Interviewer: How does a helical minibinder grip a set of strands where aromatic side chains lie among charged and polar ones? Our target is a chemotaxis protein.

Target sequence: MITKGMISDKDDIEQKTFVNQITGEARITGVISLLTSKPTQVVTVKINEELWQQSQNGKLFESLIGQQCDYMLAPKDFSFVRDGQPVTGTNINLFRLPENHSGK

Starting binder, 80 residues: SPEDGLSEEDQDVYDLLQYNLETLAKLFGISEEDEPLQEVKNRVFEEYLDNKMSQEEAAKIFVVRLLAALIKIKREREEQ

Predicted structure:
Amino acid sequence: MITKGMISDKDDIEQKTFVNQITGEARITGVISLLTSKPTQVVTVKINEELWQQSQNGKLFESLIGQQCDYMLAPKDFSFVRDGQPVTGTNINLFRLPENHSGK
Amino acid sequence: SPEDGLSEEDQDVYDLLQYNLETLAKLFGISEEDEPLQEVKNRVFEEYLDNKMSQEEAAKIFVVRLLAALIKIKREREEQ
């Protein structure tokens, strides 16, 4: 789903590092917070390793601070059990990097 | 019970388990989407959510249980 949103601040761009317990190698991913409209809300978007690397470890997103962009988002529902009761929700993943021409 | 789903920390634990699963599955030549492997991950993660395991303990125990599952799958494939 395409959602219009804006990254407000460098603090809304976060890198995550996961150290593999078998190999010692690091997987590097990202998380951004988008200010959306209709409705107005803050949406947390997870960015996988491939897209994060393609964004040059978030430099693309830093260049978009303050700009309204179209983000293609992929929601993924989850359901787990805690104390015999469901823990449910939705993770929102970035499907592809936003299209902009600011890099040119 | 909480109204919200998983915390950021809990989701980080889940993502770490998935990363380790991908590594071991690849070493054994088995798809990371294999349902028995995903089931092992989800059971360990739920034990973590129930406070039966710390993050460190869940990560260690998952590797052991994952290896056992992978060995079983390899044996079953070699017998066919």

Designer: It has to cover greasy surfaces while leaving polar groups with partners. The structures and outcomes here are computed predictions, and real binding may differ. Each step mutates the incumbent, the best binder so far.

Interviewer: What would you expect from P2->N with N42->T?

Designer: Expect roughly unchanged binding, so neither is kept. Binder N2 gains hydrogen bonds to the backbone of target T44 and T90, without evident benefit. Binder T42 rests against target F80, as the asparagine does.

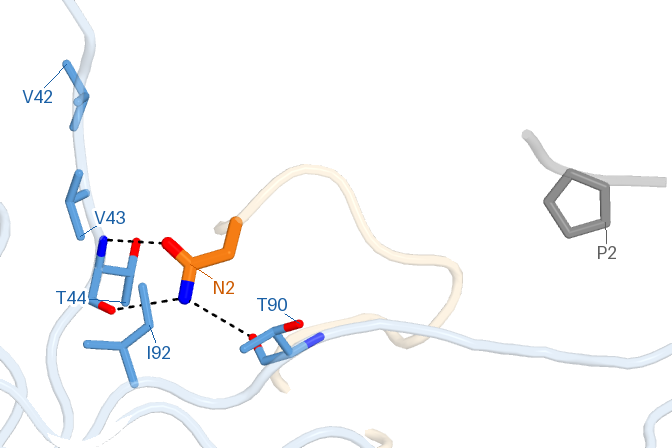
P2->N near target T44, T90 and I92, with the old side chain gray, the new one orange and target residues blue. Dashes in these pictures mark polar contacts in a single prediction; the description keeps to bonds found in a majority of the models.

Interviewer: Suppose Y19->V, E46->L and N51->E are introduced. What happens?

Designer: Binding would probably weaken greatly, and no reliable complex emerges. In the incumbent, first-helix Y19 lies across target F18, N20, A26 and R27, while E46 hydrogen-bonds to the backbone of target V81. Valine may cover too little, though the mutations cannot be judged separately.

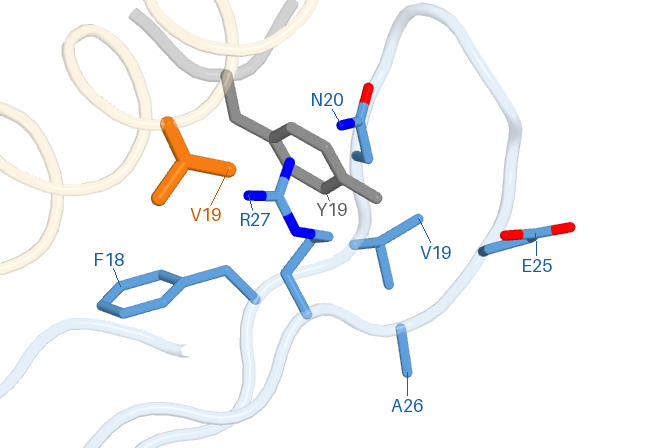
Y19->V beside target F18, N20, A26 and R27.

Interviewer: Pick the word for E8->N, N20->Q and F45->W: stronger or weaker?

Designer: Much weaker, by prediction. Binder position 8 loses its salt bridge to target K16, as does binder D12 in the shifted pose. The larger Q20 and W45 still reach target Q21 and F80 respectively, but their bulk may displace the binder.

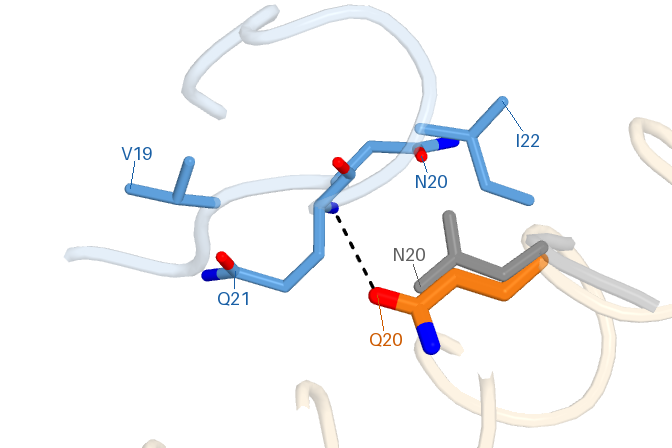
N20->Q beside target N20, Q21 and I22, with the old binder overlaid on the new pose.

Interviewer: So if I introduce E8->W, D12->Y and F45->N, does binding go down?

Designer: Yes, predicted binding drops sharply, leaving the binder's placement uncertain. Both acids that pair with target K16 disappear, along with a ring that meets target F80. Either loss could matter.

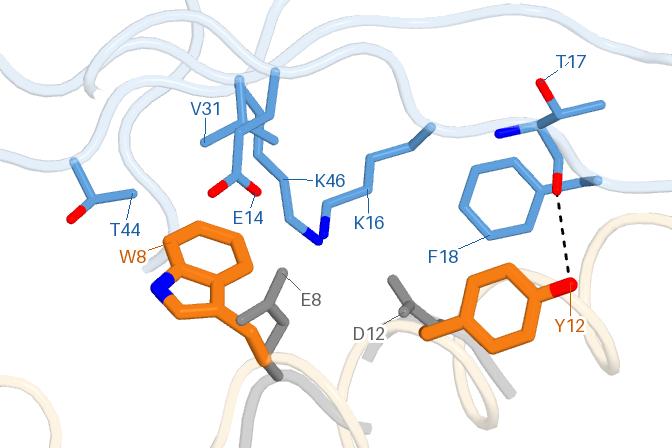
E8->W and D12->Y near target E14, K16 and F18.

Interviewer: Would I regret ordering P2->N, Y19->F and N20->D?

Designer: No, predicted binding improves, and this becomes the incumbent. Binder F19 gives up tyrosine's hydrogen bond to the backbone of target E25 but keeps the ring's packing, suggesting the hydroxyl is dispensable. Binder D20 retains a bond to the backbone of target Q21, and N2 reaches target T44. No single mutation can take the credit.

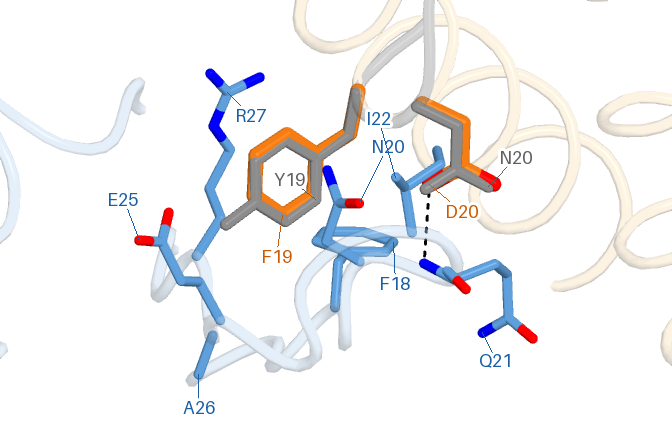
Y19->F and N20->D beside target F18, Q21, I22 and R27.

Interviewer: Give a verdict on D10->E with D50->N: tighter, looser or the same?

Designer: Looser, in the model. Binder E10 gains a salt bridge to target R82, and N50 removes a repulsion with target D83. Both look helpful, but binder L6 and E46 lose packing against target F80 and V81 respectively, which may outweigh them.

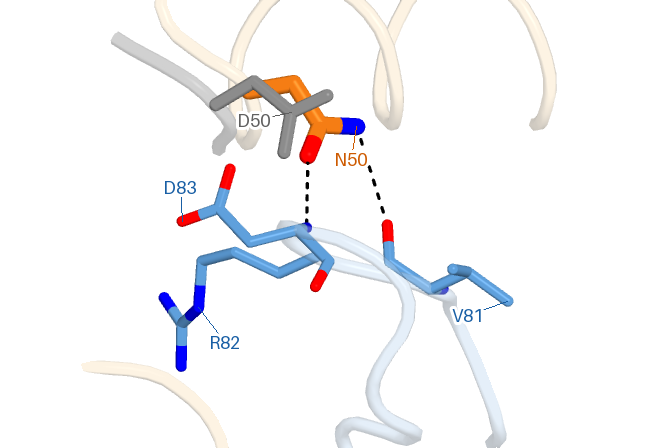
D50->N near target V81, R82 and D83.

Interviewer: What should I expect from Q18->E and F45->M?

Designer: Expect far weaker binding. Binder position 18 makes no lasting contact either way. On the second helix, methionine only grazes target F80, so losing the contact between two aromatic rings is a plausible cause.

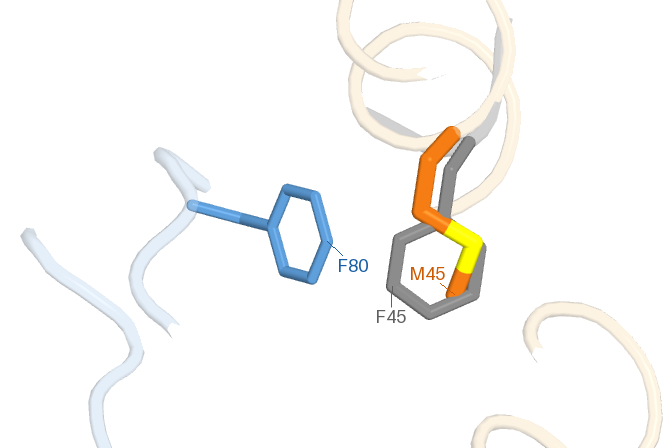
F45->M beside target F80.

Interviewer: Suppose we make G5->L, E46->F and L49->A?

Designer: Predicted binding weakens greatly. Binder L5 meets target V87 but forfeits glycine's hydrogen bonds to target R82 and T88. F46 merely brushes target V81, and A49 lacks leucine's reach to target F80 and R82. The hold on that whole stretch seems to loosen.

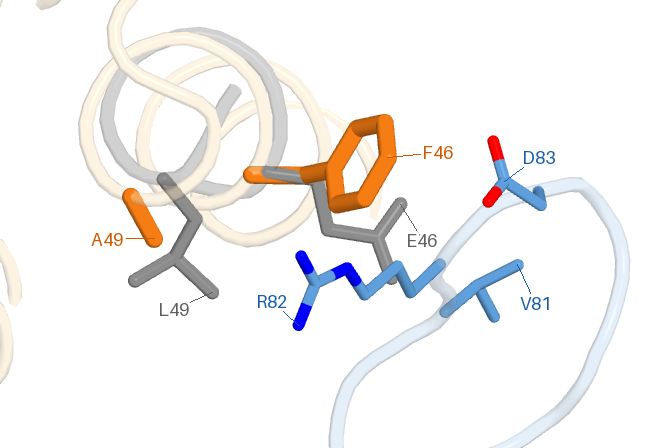
E46->F and L49->A near target V81, R82 and D83, with the old binder overlaid on the new pose.

Interviewer: Stronger or weaker with N2->H, F19->D and E22->L?

Designer: Much weaker is the prediction, with no dependable pose. A small acid replaces the ring against target F18, and leucine cannot supply binder E22's salt bridge to target R27. Both may contribute.

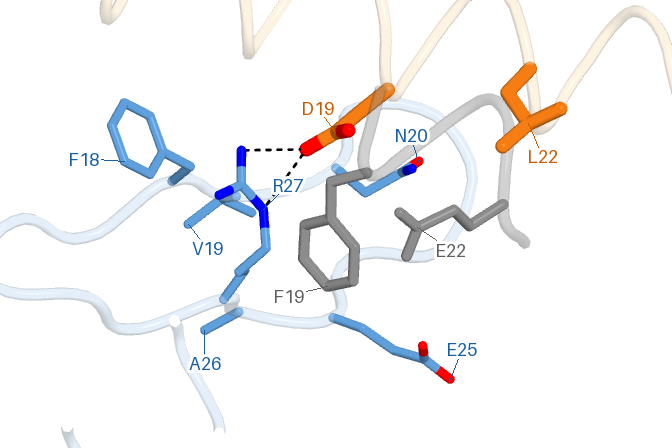
F19->D and E22->L near target F18, E25 and R27.

Interviewer: If I introduce L16->M, F19->S and E22->M, does binding fall?

Designer: Yes, it is expected to fall steeply, and the model cannot place the binder convincingly. The incumbent's L16 and F19 both lean on target F18. Serine probably leaves that patch uncovered, while M22 offers target R27 no opposing charge.

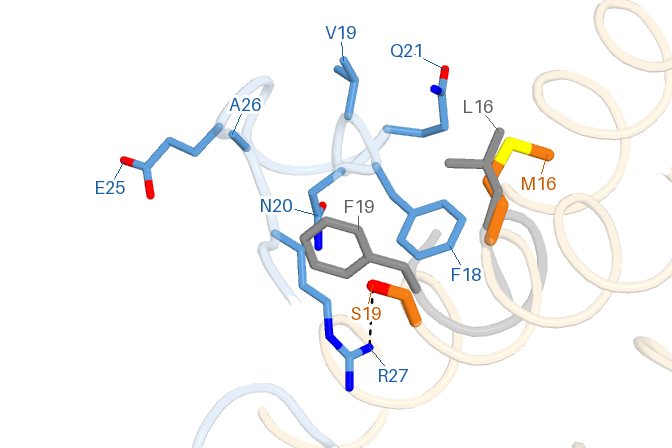
F19->S and L16->M near target F18, N20 and A26.

Interviewer: Is E3->K with V63->N something I'd regret?

Designer: No, modelled binding improves, and both join the incumbent. Binder position 3 has no stable contact before or after. On the third helix, N63 keeps valine's packing against target I22 and adds a hydrogen bond to target N20, a plausible benefit, though it isn't isolated. Binder Y14 also gains contacts with target F78 and S79, while some packing elsewhere is lost.

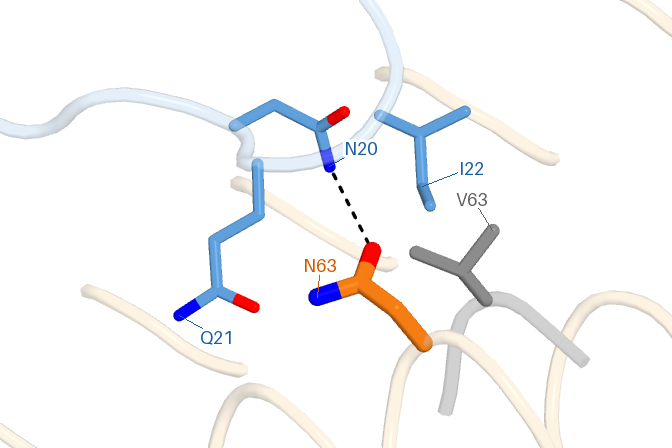
V63->N beside target N20, Q21 and I22.

Interviewer: Your verdict on Q11->N with E22->P?

Designer: Far looser, by prediction, without a trustworthy pose. Binder Q11 only skims the target in the incumbent. Proline at 22 removes the charge facing target R27 and, lacking a backbone amide hydrogen, may also disrupt the first helix.

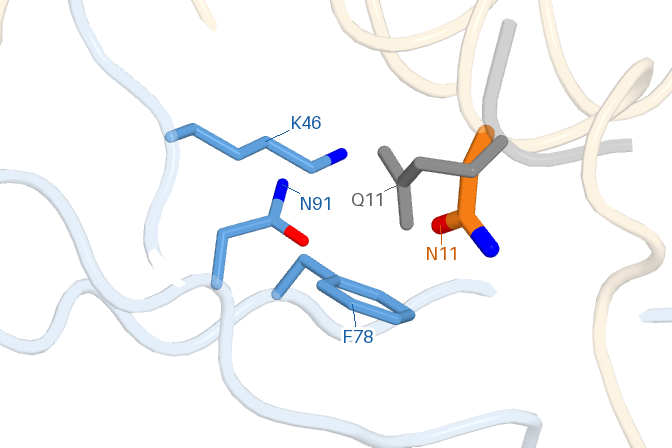
Q11->N near target K46, F78 and N91.

Interviewer: What would you expect with K3->S and D50->N?

Designer: Expect weaker binding. Binder S3 makes only glancing contact. N50 hydrogen-bonds to the backbone of target V81 and D83, but binder Y14 lets go of target F78 and S79, and D20 loses its bond to target N20. Again, local gains may carry distant costs.

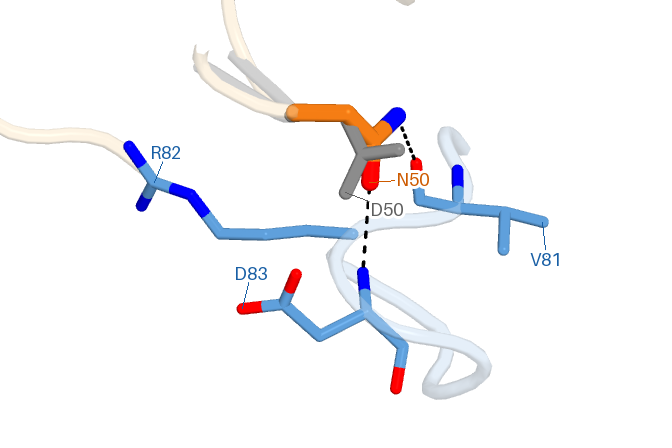
D50->N near target V81, R82 and D83, with the old binder overlaid on the new pose.

Interviewer: Suppose F19->Y and A59->M go in. What happens?

Designer: Predicted binding weakens greatly. Binder position 59 hardly meets target Q21 either way. Y19 keeps target R27 and hydrogen-bonds to target E49, but leaves the patch around target F18. Tyrosine occupies that patch in the starting design, so its fit seems to depend on the surrounding sequence.

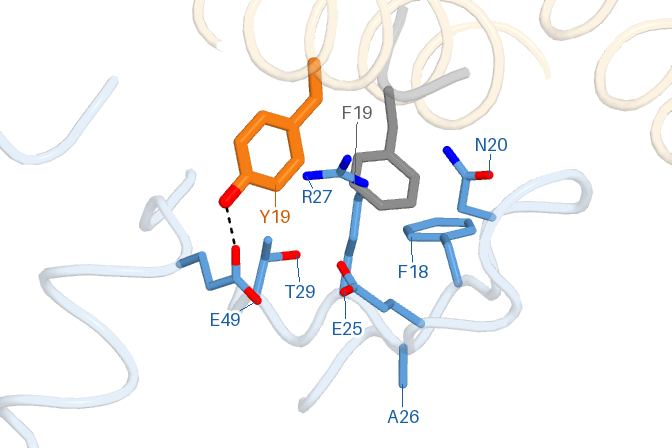
F19->Y near target F18, R27 and E49.

Interviewer: Pick a word for N2->P with F19->I: stronger or weaker?

Designer: Weaker by far, the model says, and it finds no convincing complex. Binder N2 has no persistent contact in this incumbent, which points toward position 19. Isoleucine is greasy, but its branched shape probably cannot replace a flat ring.

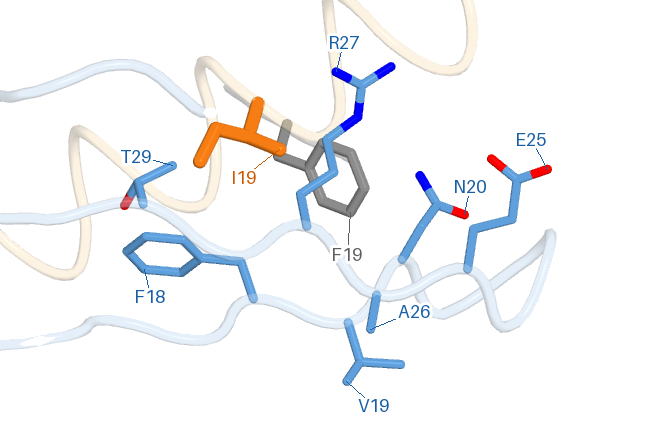
F19->I beside target F18, N20, A26 and R27.

Interviewer: And with E22->A and N63->H, does binding go down?

Designer: Yes, predicted binding drops heavily, with the pose unresolved. Alanine cannot pair with target R27, and histidine may fit poorly where asparagine meets target N20 and I22. Their effects cannot be separated.

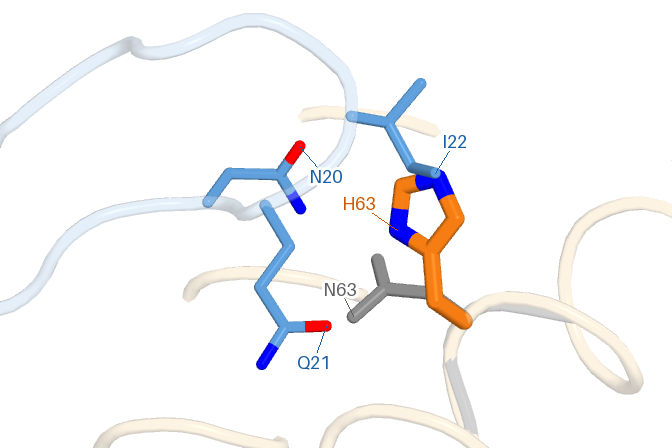
N63->H near target N20, Q21 and I22, with the variant overlaid on the incumbent's pose.

Interviewer: Which design comes out best overall?

Designer: The one carrying P2->N, E3->K, Y19->F, N20->D and V63->N. It is predicted to bind far better than the start, with a confidently modelled interface.

Final sequence: SNKDGLSEEDQDVYDLLQFDLETLAKLFGISEEDEPLQEVKNRVFEEYLDNKMSQEEAAKIFNVRLLAALIKIKREREEQ

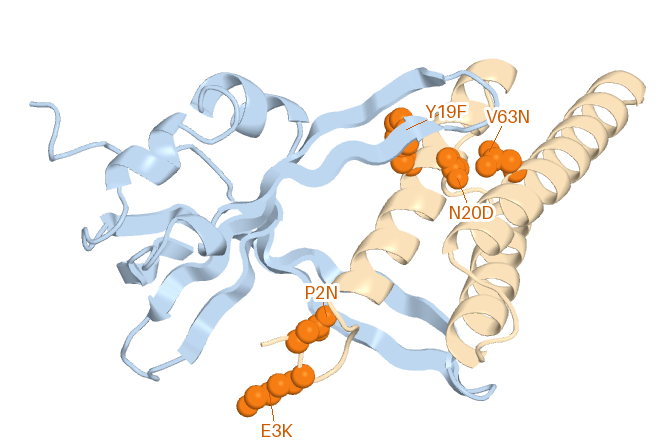
The final complex, with the target pale blue, the binder pale orange and side chains that differ from the start as orange spheres.

Interviewer: What does this target want from a binder?

Designer: The predictions favor covering two aromatic patches. Around target F18, they favor leucine at binder position 16 and phenylalanine at 19. Around target F78 and F80, they favor the binder's aromatic Y14 and F45, supported by L6 and L49.

Acids along the first helix match the target's bases: binder E8 and D12 pair with target K16, D15 with target K46, and E22 with target R27. The binder's short polar D20 and N63 hydrogen-bond to target N20, while its L24 and L67 cover target I22.

Because the mutations come in groups, each preference is an inference. Still, the predictions argue against removing the rings at binder positions 19 and 45, enlarging 45, or giving up the acid at 22. Nor do they reward the variants that neutralize binder D50, where the new polar contacts come with lost packing elsewhere.